Mutating a nanobody against a histidine phosphatase family protein

A lone histidine sits between an aspartate and a glutamate on one helix of this target, a histidine phosphatase family protein from Actinomycetes. Beyond it runs a stretch of small, mostly nonpolar side chains. The binder placed against this surface was a nanobody of 114 residues.

Target sequence: MAPTTELVIARHGEAACNVAGIVGGEHGCTGLTDRGHEQVTQLAVRLAAEHAARPFSAFYSTPRLRVVQTAEIIKRALHLPSTIEPDLRGPDHGDADGRPWADVKTAFQGPPQHAPDRPYANGSETWNQYLDRATRALQEWA

Starting nanobody: QVQLQESGGGLVQAGGSLRLSCAASGSVSRFNAMGWYRQAPGKQREFVAISLGDYEYYAGSVKGRFTISRDNAKNTVYLQMNSLEPEDTAVYYCNVFTPNNEYWGQGTQVTVSA

Backbone model:
């Protein structure tokens, strides 16, 4: 019996919000840094070699700008269209969006994972809400 | 194994143009990335531009003034540099990223006089 699906998961390249220590939601994410573009280009070179040897059948991304920029580089390198899968996106940050992570973690007395059933900001998902949403999306993937 | 040879550097007055070329020998395919970096005296090497397939990306300081292009039949990458400024003075290096390695040329000097 052969395996039914193999997943290859890649993280987005370095983003400006990562360097700045800013919560990177809809407003806090301003995209990849120059280094982020270099990182993803190098990844795309490796993925293109894998694709040539054993083709990928599908390519998914999520809607945050840093991820869309990452996916565009990979899409062009592999000539493989991408589909947006919103349910795999990172947490909804609510009022934390665009604020320094240091301030958010201080107010919450730690990272979101330390109290995973409480919102870490007004309007945020809890860590467990995010994890449940993403897990269901992966489980529904045929 | 990849070997890279840059050419086209030199002295130019501010506002002028130069075209750099970098010929690659060895195992380079259109699925490998080719790019340009530069290093001014006393500074760290910095990214200038990169090309992979249809994808091109430029550092903010050169966007709109520099154009990367590539002739895959000749395994050659070019950098057209327009509206040069004294701050563009540096040794310019060509590079290639392959799945397992990165390769660098020896560099070509570009000097922009005021």
């Amino acid at each position: 019996m052969a395996p039914t699906t193999e997943l290859v998961i890649a993280r987005h390249g370095e983003a400006a919000c990562n360097v700045a220590g800013i919560v990177g939601g809809e407003h806090g994410c301003t995209g990849l840094t120059d280094r982020g573009h270099e990182q993803v280009t190098q990844l795309a070179v490796r993925l293109a070699a894998e694709h040539a040897a054993r083709p990928f059948s599908a390519f998914y991304s999520t809607p945050r700008l840093r991820v869309v920029q990452t996916a565009e580089i990979i899409k062009r390198a592999l000539h493989l269209p991408s589909t947006i899968e919103p349910d795999l996106r990172g947490p909804d940050h609510g009022d934390a969006d665009g604020r320094p992570w240091a301030d958010v973690k201080t107010a919450f007395q730690g990272p979101p994972q330390h109290a995973p059933d409480r919102p870490y900001a007004n309007g945020s998902e809890t860590w467990n809400q995010y994890l449940d949403r993403a897990t269901r999306a992966l489980q529904e993937w045929a | 194994q990849v070997q890279l040879q840059e050419s086209g550097g030199g002295l130019v007055q501010a506002g002028g143009s130069l075209r750099l070329s970098c010929a690659a020998s060895g195992s380079v395919s259109r699925f490998n990335a080719m790019g340009w970096y530069r290093q001014a005296p006393g500074k760290q090497r910095e990214f200038v531009a990169i090309s992979l397939g249809d994808y091109e990306y430029y550092a903010g300081s050169v966007k709109g003034r520099f154009t990367i292009s590539r002739d895959n039949a000749k395994n050659t990458v070019y950098l057209q540099m327009n509206s040069l400024e004294p701050e563009d003075t540096a040794v310019y290096y060509c590079n290639v990223f392959t799945p397992n390695n990165e390769y660098w040329g020896q560099g070509t000097q570009v000097t922009v006089s005021a």

The structures and outcomes here were all computed, so each effect on binding is a prediction that no experiment has checked. Residues are numbered sequentially along each chain, without an antibody numbering scheme.

In the starting model, the nanobody's framework residues Y37 and F47 met the target's E38. From CDR2, I50 and L52 covered the surface around the target's T41, while Y55 and Y57 flanked its histidine, H37. From CDR3, F97 and P99 lay farther along the helix. Each mutant was compared with the parent sequence, meaning the best design up to that point.

1. The first mutation was Y57→T. Predicted binding was greatly diminished by it. The nanobody's Y57 had hydrogen-bonded to the target's D34 and rested against both D34 and H37, whereas the mutant could not be placed reliably. Threonine keeps a hydroxyl, but it probably lacked the reach and broad surface of the ring.

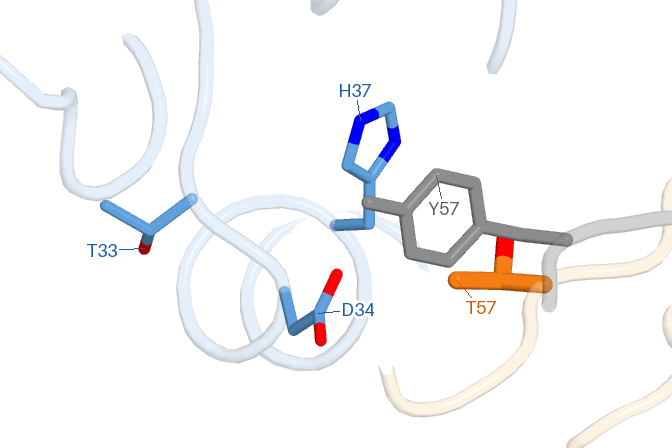
Y57→T beside the target's T33, D34 and H37, with the old side chain gray, the new one orange and target residues blue. Only one of the repeated predictions is pictured each time, with dashes for its possible hydrogen bonds; the text counts only contacts that most of the models share.

2. For I50→K, the prediction was far worse. The nanobody's I50 had leaned on the target's T41, and with lysine there, no dependable complex emerged. A likely reason is that it put a charge into a nonpolar contact, where shedding water is costly.

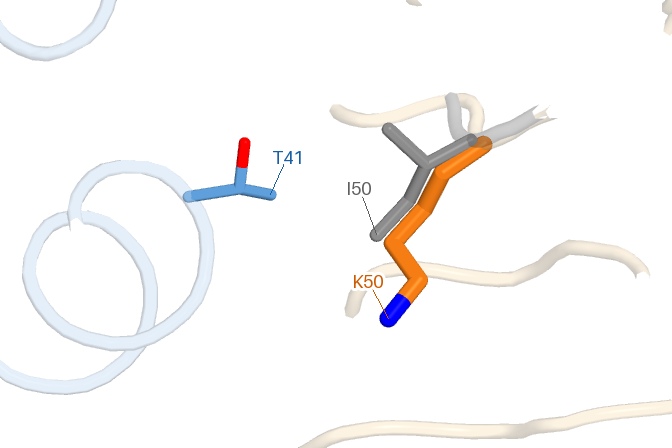
I50→K overlaid on the parent pose, with the target's T41.

3. The outcome of F31→Y was a large loss of predicted binding. F31, in the nanobody's CDR1, had only grazed the target's V45 and A77, yet adding one hydroxyl left the binding geometry uncertain. Such light contacts do not explain so large an effect.

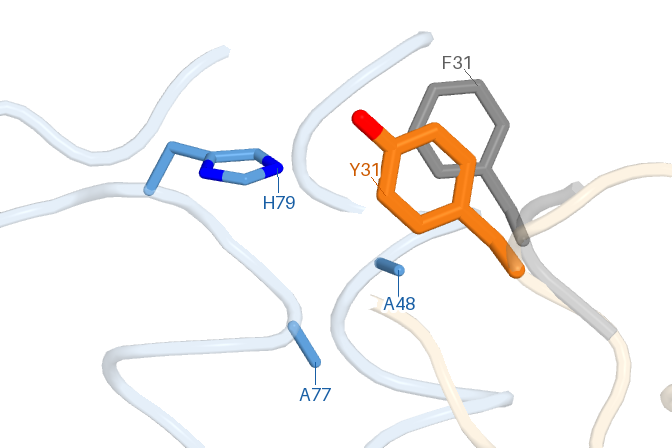
F31→Y overlaid on the parent pose, near the target's A48, A77 and H79.

4. Y55→S + P99→S made the nanobody a far weaker binder than the parent sequence in the prediction. Y55 had hydrogen-bonded to the target's H37 and lain against I73 and R76, while P99 had covered the target's V45 and A49. The mutant found no convincing placement. Two small serines presumably gave up surface in both places, but their separate effects could not be told apart.

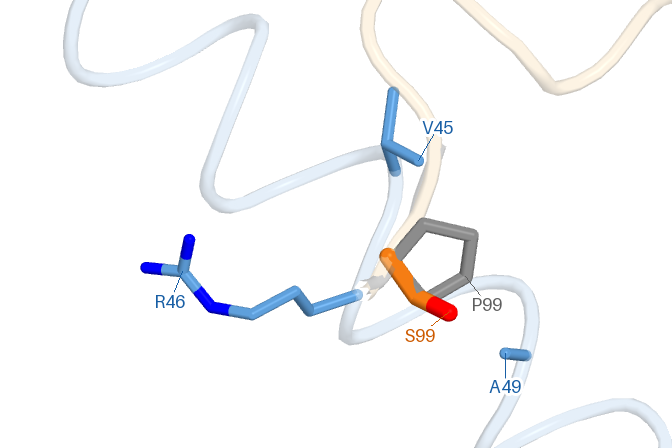
P99→S overlaid on the parent pose, with the target's V45, R46 and A49.

5. Next came F31→L + F97→R. Predicted binding was enhanced, and this mutant became the parent sequence. L31 settled against the target's A48, where phenylalanine had only brushed V45 and A77. R97 traded the old ring's contact with the target's Q42 for a salt bridge to E38, a natural partner for a long, positive side chain. The backbones of the nanobody's T98 and P99 also gained hydrogen bonds to the target's Q42 and R46, respectively. Since the mutations arrived together, neither could take the credit alone.

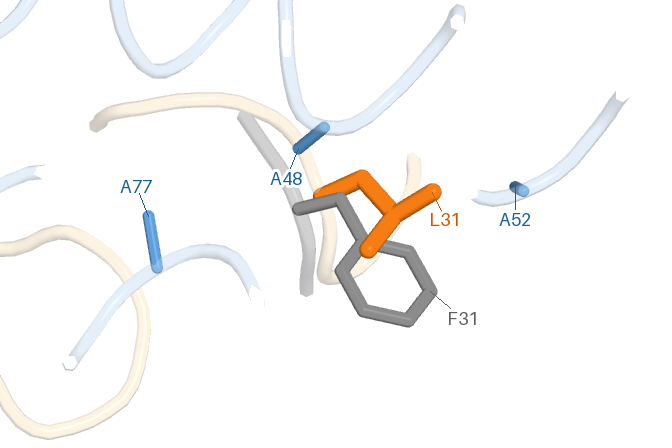
F31→L among the target's A48, A52 and A77.

6. Y57→E drew a far worse prediction. In place of tyrosine's hydrogen bond to the target's D34 and its contacts with D34 and H37, there was no trustworthy arrangement at all. Glutamate may have been repelled by D34, although neutral threonine had also fared badly, which suggested that losing the tyrosine was the shared problem.

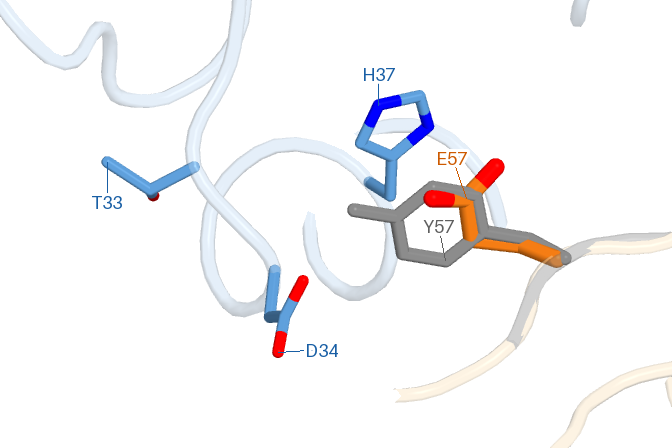
Y57→E overlaid on the parent pose, beside the target's T33, D34 and H37.

7. The outcome of L52→I was no real change in predicted binding. Isoleucine touched the same target residues as leucine: T41, A44, V45 and A77. This largely nonpolar patch seemed indifferent to where the side chain branched. The nanobody's D54 gained a backbone-to-backbone hydrogen bond with the target's R76, to no clear benefit, and L52 stayed.

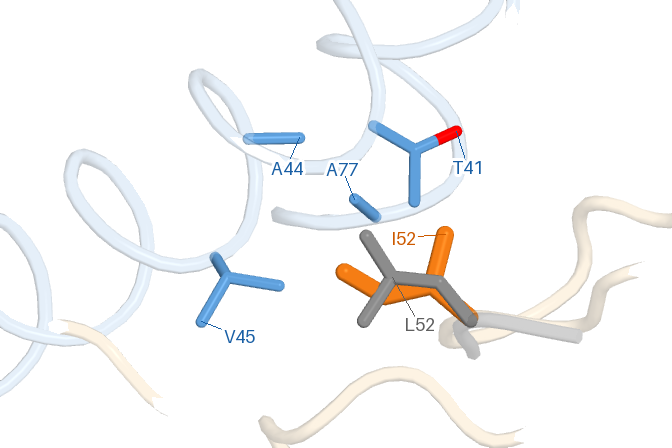
L52→I against the target's T41, A44, V45 and A77.

8. P99→Y rendered the nanobody less potent at binding in the model. Proline had sat against the target's V45 and R46, with a backbone hydrogen bond to R46. Tyrosine still touched R46 and reached A49 and E50, but lost both the hydrogen bond and V45. The compact, rigid proline may have held CDR3 in a shape that suited the helix.

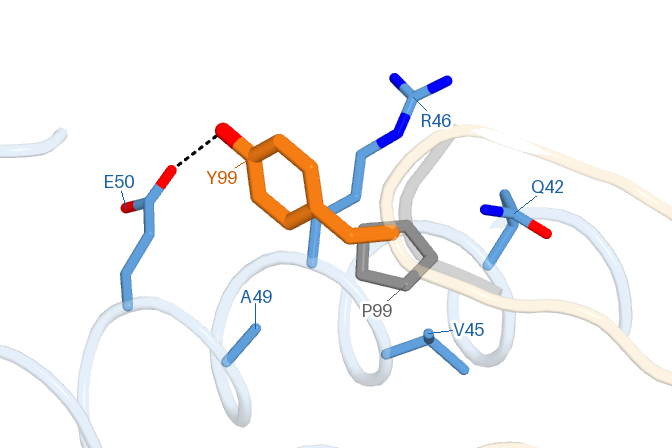
P99→Y along the target's Q42, V45, R46, A49 and E50.

9. The next mutant carried Y55→F. Its predicted binding was sharply diminished. Phenylalanine kept a ring like the one that had lain against the target's I73 and R76, but lacked the hydroxyl for hydrogen bonding to H37, and the complex could no longer be modelled with confidence. That pointed to the hydroxyl as an important anchor.

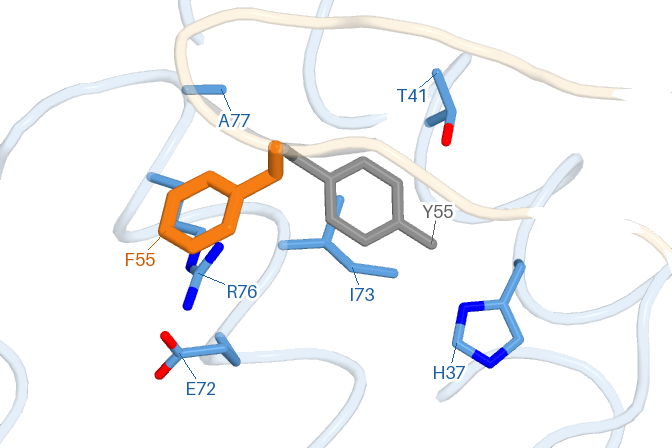
Y55→F overlaid on the parent pose, near the target's H37, I73 and R76.

10. For L31→R, the computed verdict was far worse. Leucine had nestled against the target's A48, while the arginine mutant had no reliable position on the target. An alanine offers nothing to pair with a charge, so this spot may simply have been a poor home for a long, polar side chain.

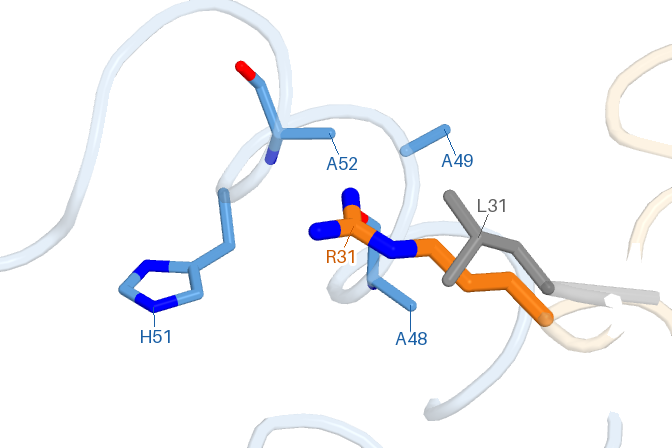
L31→R overlaid on the parent pose, near the target's A48, A49, H51 and A52.

11. The outcome of L31→M + L52→Q was a steep loss of predicted binding. The two leucines had covered the target's A48 and the patch formed by T41, A44, V45 and A77, and without them the placement became doubtful. A polar glutamine on that patch was a plausible cause, but position 31 had also been sensitive, and neither mutation was tested alone.

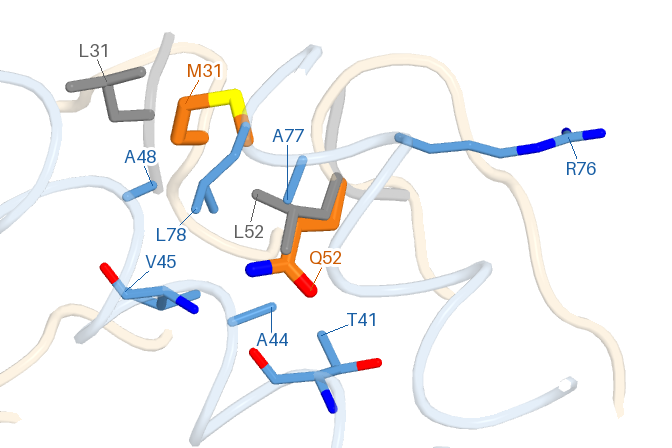
L31→M + L52→Q overlaid on the parent pose, with the target's T41, A44, V45, A48 and A77.

12. L52→F left the nanobody about as potent as the parent sequence in the prediction. The larger ring kept all of leucine's partners and extended to the target's A48, while the nanobody's L31 lost its own contact there. One nonpolar side chain apparently took over from another, and the mutation was not kept.

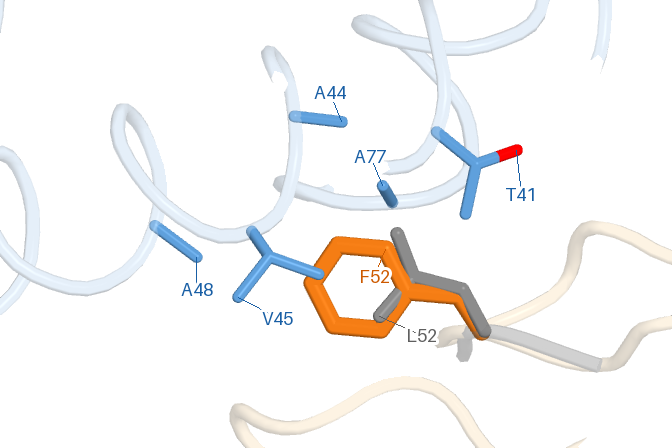
L52→F against the target's T41, A44, V45, A48 and A77.

13. R97→K was examined next. Predicted binding was essentially unaffected. Lysine lost the salt bridge to the target's E38 and only skimmed Q42 and V45, while the nanobody's D54 gained a hydrogen bond to the target's H79. Either the new bond compensated or the salt bridge mattered less than it appeared to. R97 remained.

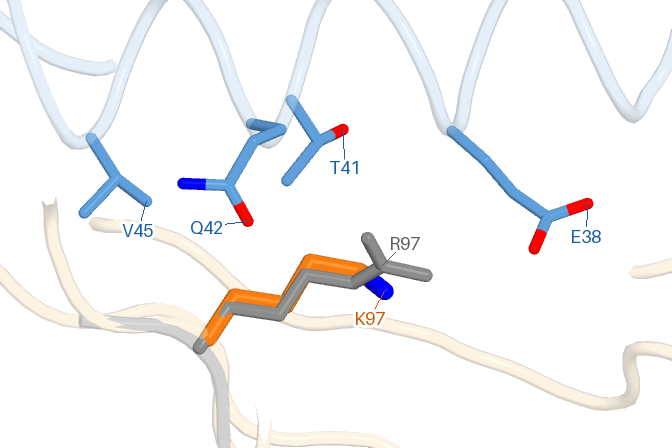
R97→K near the target's E38, T41, Q42 and V45.

14. For Y58→E, the prediction was better, and the mutation joined the parent sequence. Tyrosine had made only glancing contact with the target's D34, and glutamate had no lasting partner on the target. The new interactions appeared nearby: the nanobody's D54 formed a backbone-to-backbone hydrogen bond with the target's R76, and the backbone of its G60 bonded to D34. The benefit was probably indirect, perhaps a small shift in how CDR2 sat.

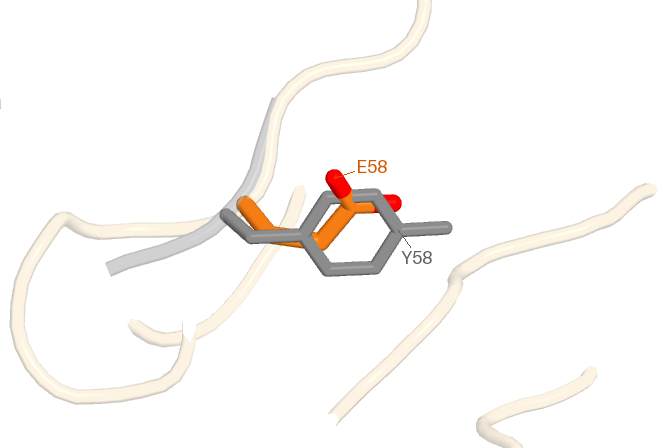
Y58→E, with no target residue close enough to be drawn.

15. The outcome of I50→L was no appreciable change in predicted binding. Leucine kept the contact with the target's T41 and added E38, and the nanobody's F47 came against the target's D34. Together with the lysine result, this suggested that nonpolar character mattered more here than exact shape. I50 was retained.

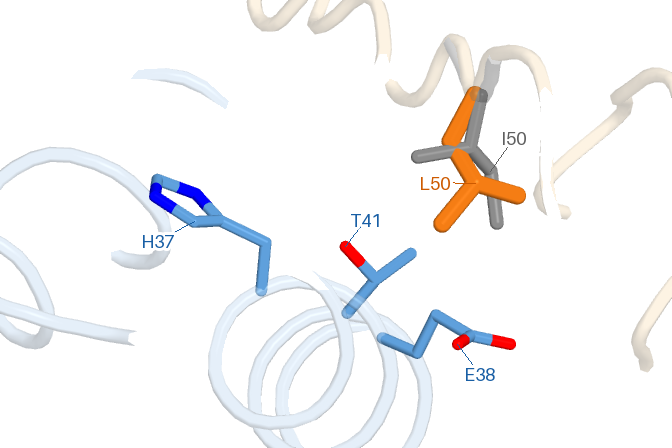
I50→L beside the target's H37, E38 and T41.

16. Y55→H made the nanobody far less potent at binding in the model. Tyrosine's hydrogen bond to the target's H37 and its contacts with I73 and R76 gave way to an uncertain complex. Histidine is aromatic and can hydrogen-bond, but it is shorter and probably could not do both jobs at once.

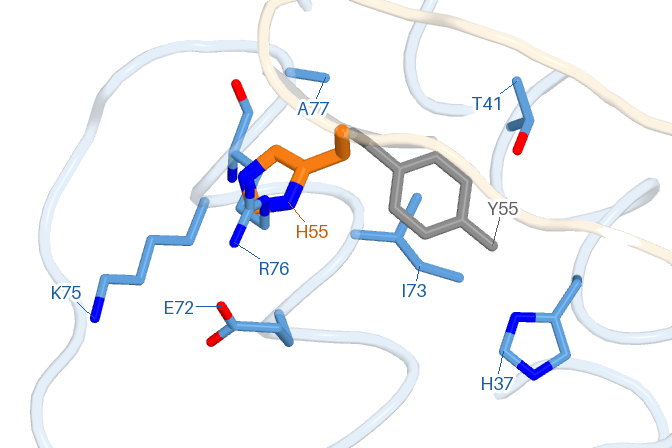
Y55→H overlaid on the parent pose, near the target's H37, I73 and R76.

The best design overall carried F31→L + Y58→E + F97→R. It was predicted to bind far better than the starting nanobody, and its interface was modelled with confidence.

Final nanobody: QVQLQESGGGLVQAGGSLRLSCAASGSVSRLNAMGWYRQAPGKQREFVAISLGDYEYEAGSVKGRFTISRDNAKNTVYLQMNSLEPEDTAVYYCNVRTPNNEYWGQGTQVTVSA

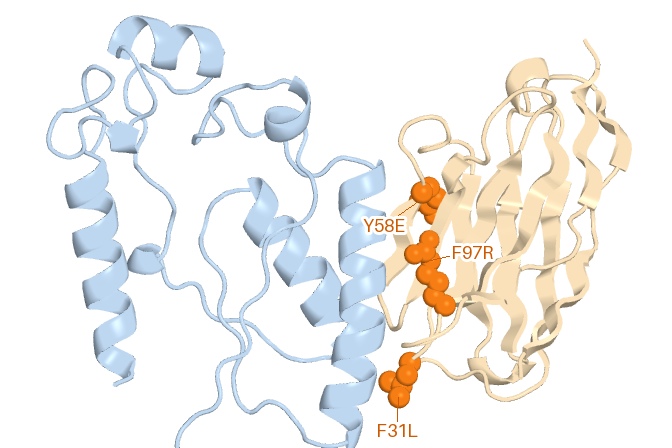
The whole final complex, with the target pale blue, the nanobody pale orange and the side chains that differ from the start as orange spheres.

Against this target, the predictions favored two CDR2 tyrosines above all: Y55, bonding to the target's H37 while lying against I73 and R76, and Y57, bonding to the target's D34. Every replacement tried at either position fared badly. They also favored nonpolar side chains over the surface around the target's T41, with isoleucine or leucine at nanobody position 50 and leucine, isoleucine or phenylalanine at 52.

In CDR3, the predictions favored proline at 99, against the target's V45 and R46, and accepted arginine or lysine at 97. Arginine joined the untested framework residues Y37 and F47 around the target's E38. Leucine at 31 was favored as part of a pair with R97, and glutamate at 58 seemed to help without steadily touching the target. The changes to avoid, by these predictions, were losing either anchoring tyrosine, putting a positive charge at 31 or 50, placing tyrosine at 31 or 99, and possibly introducing a polar side chain at 52.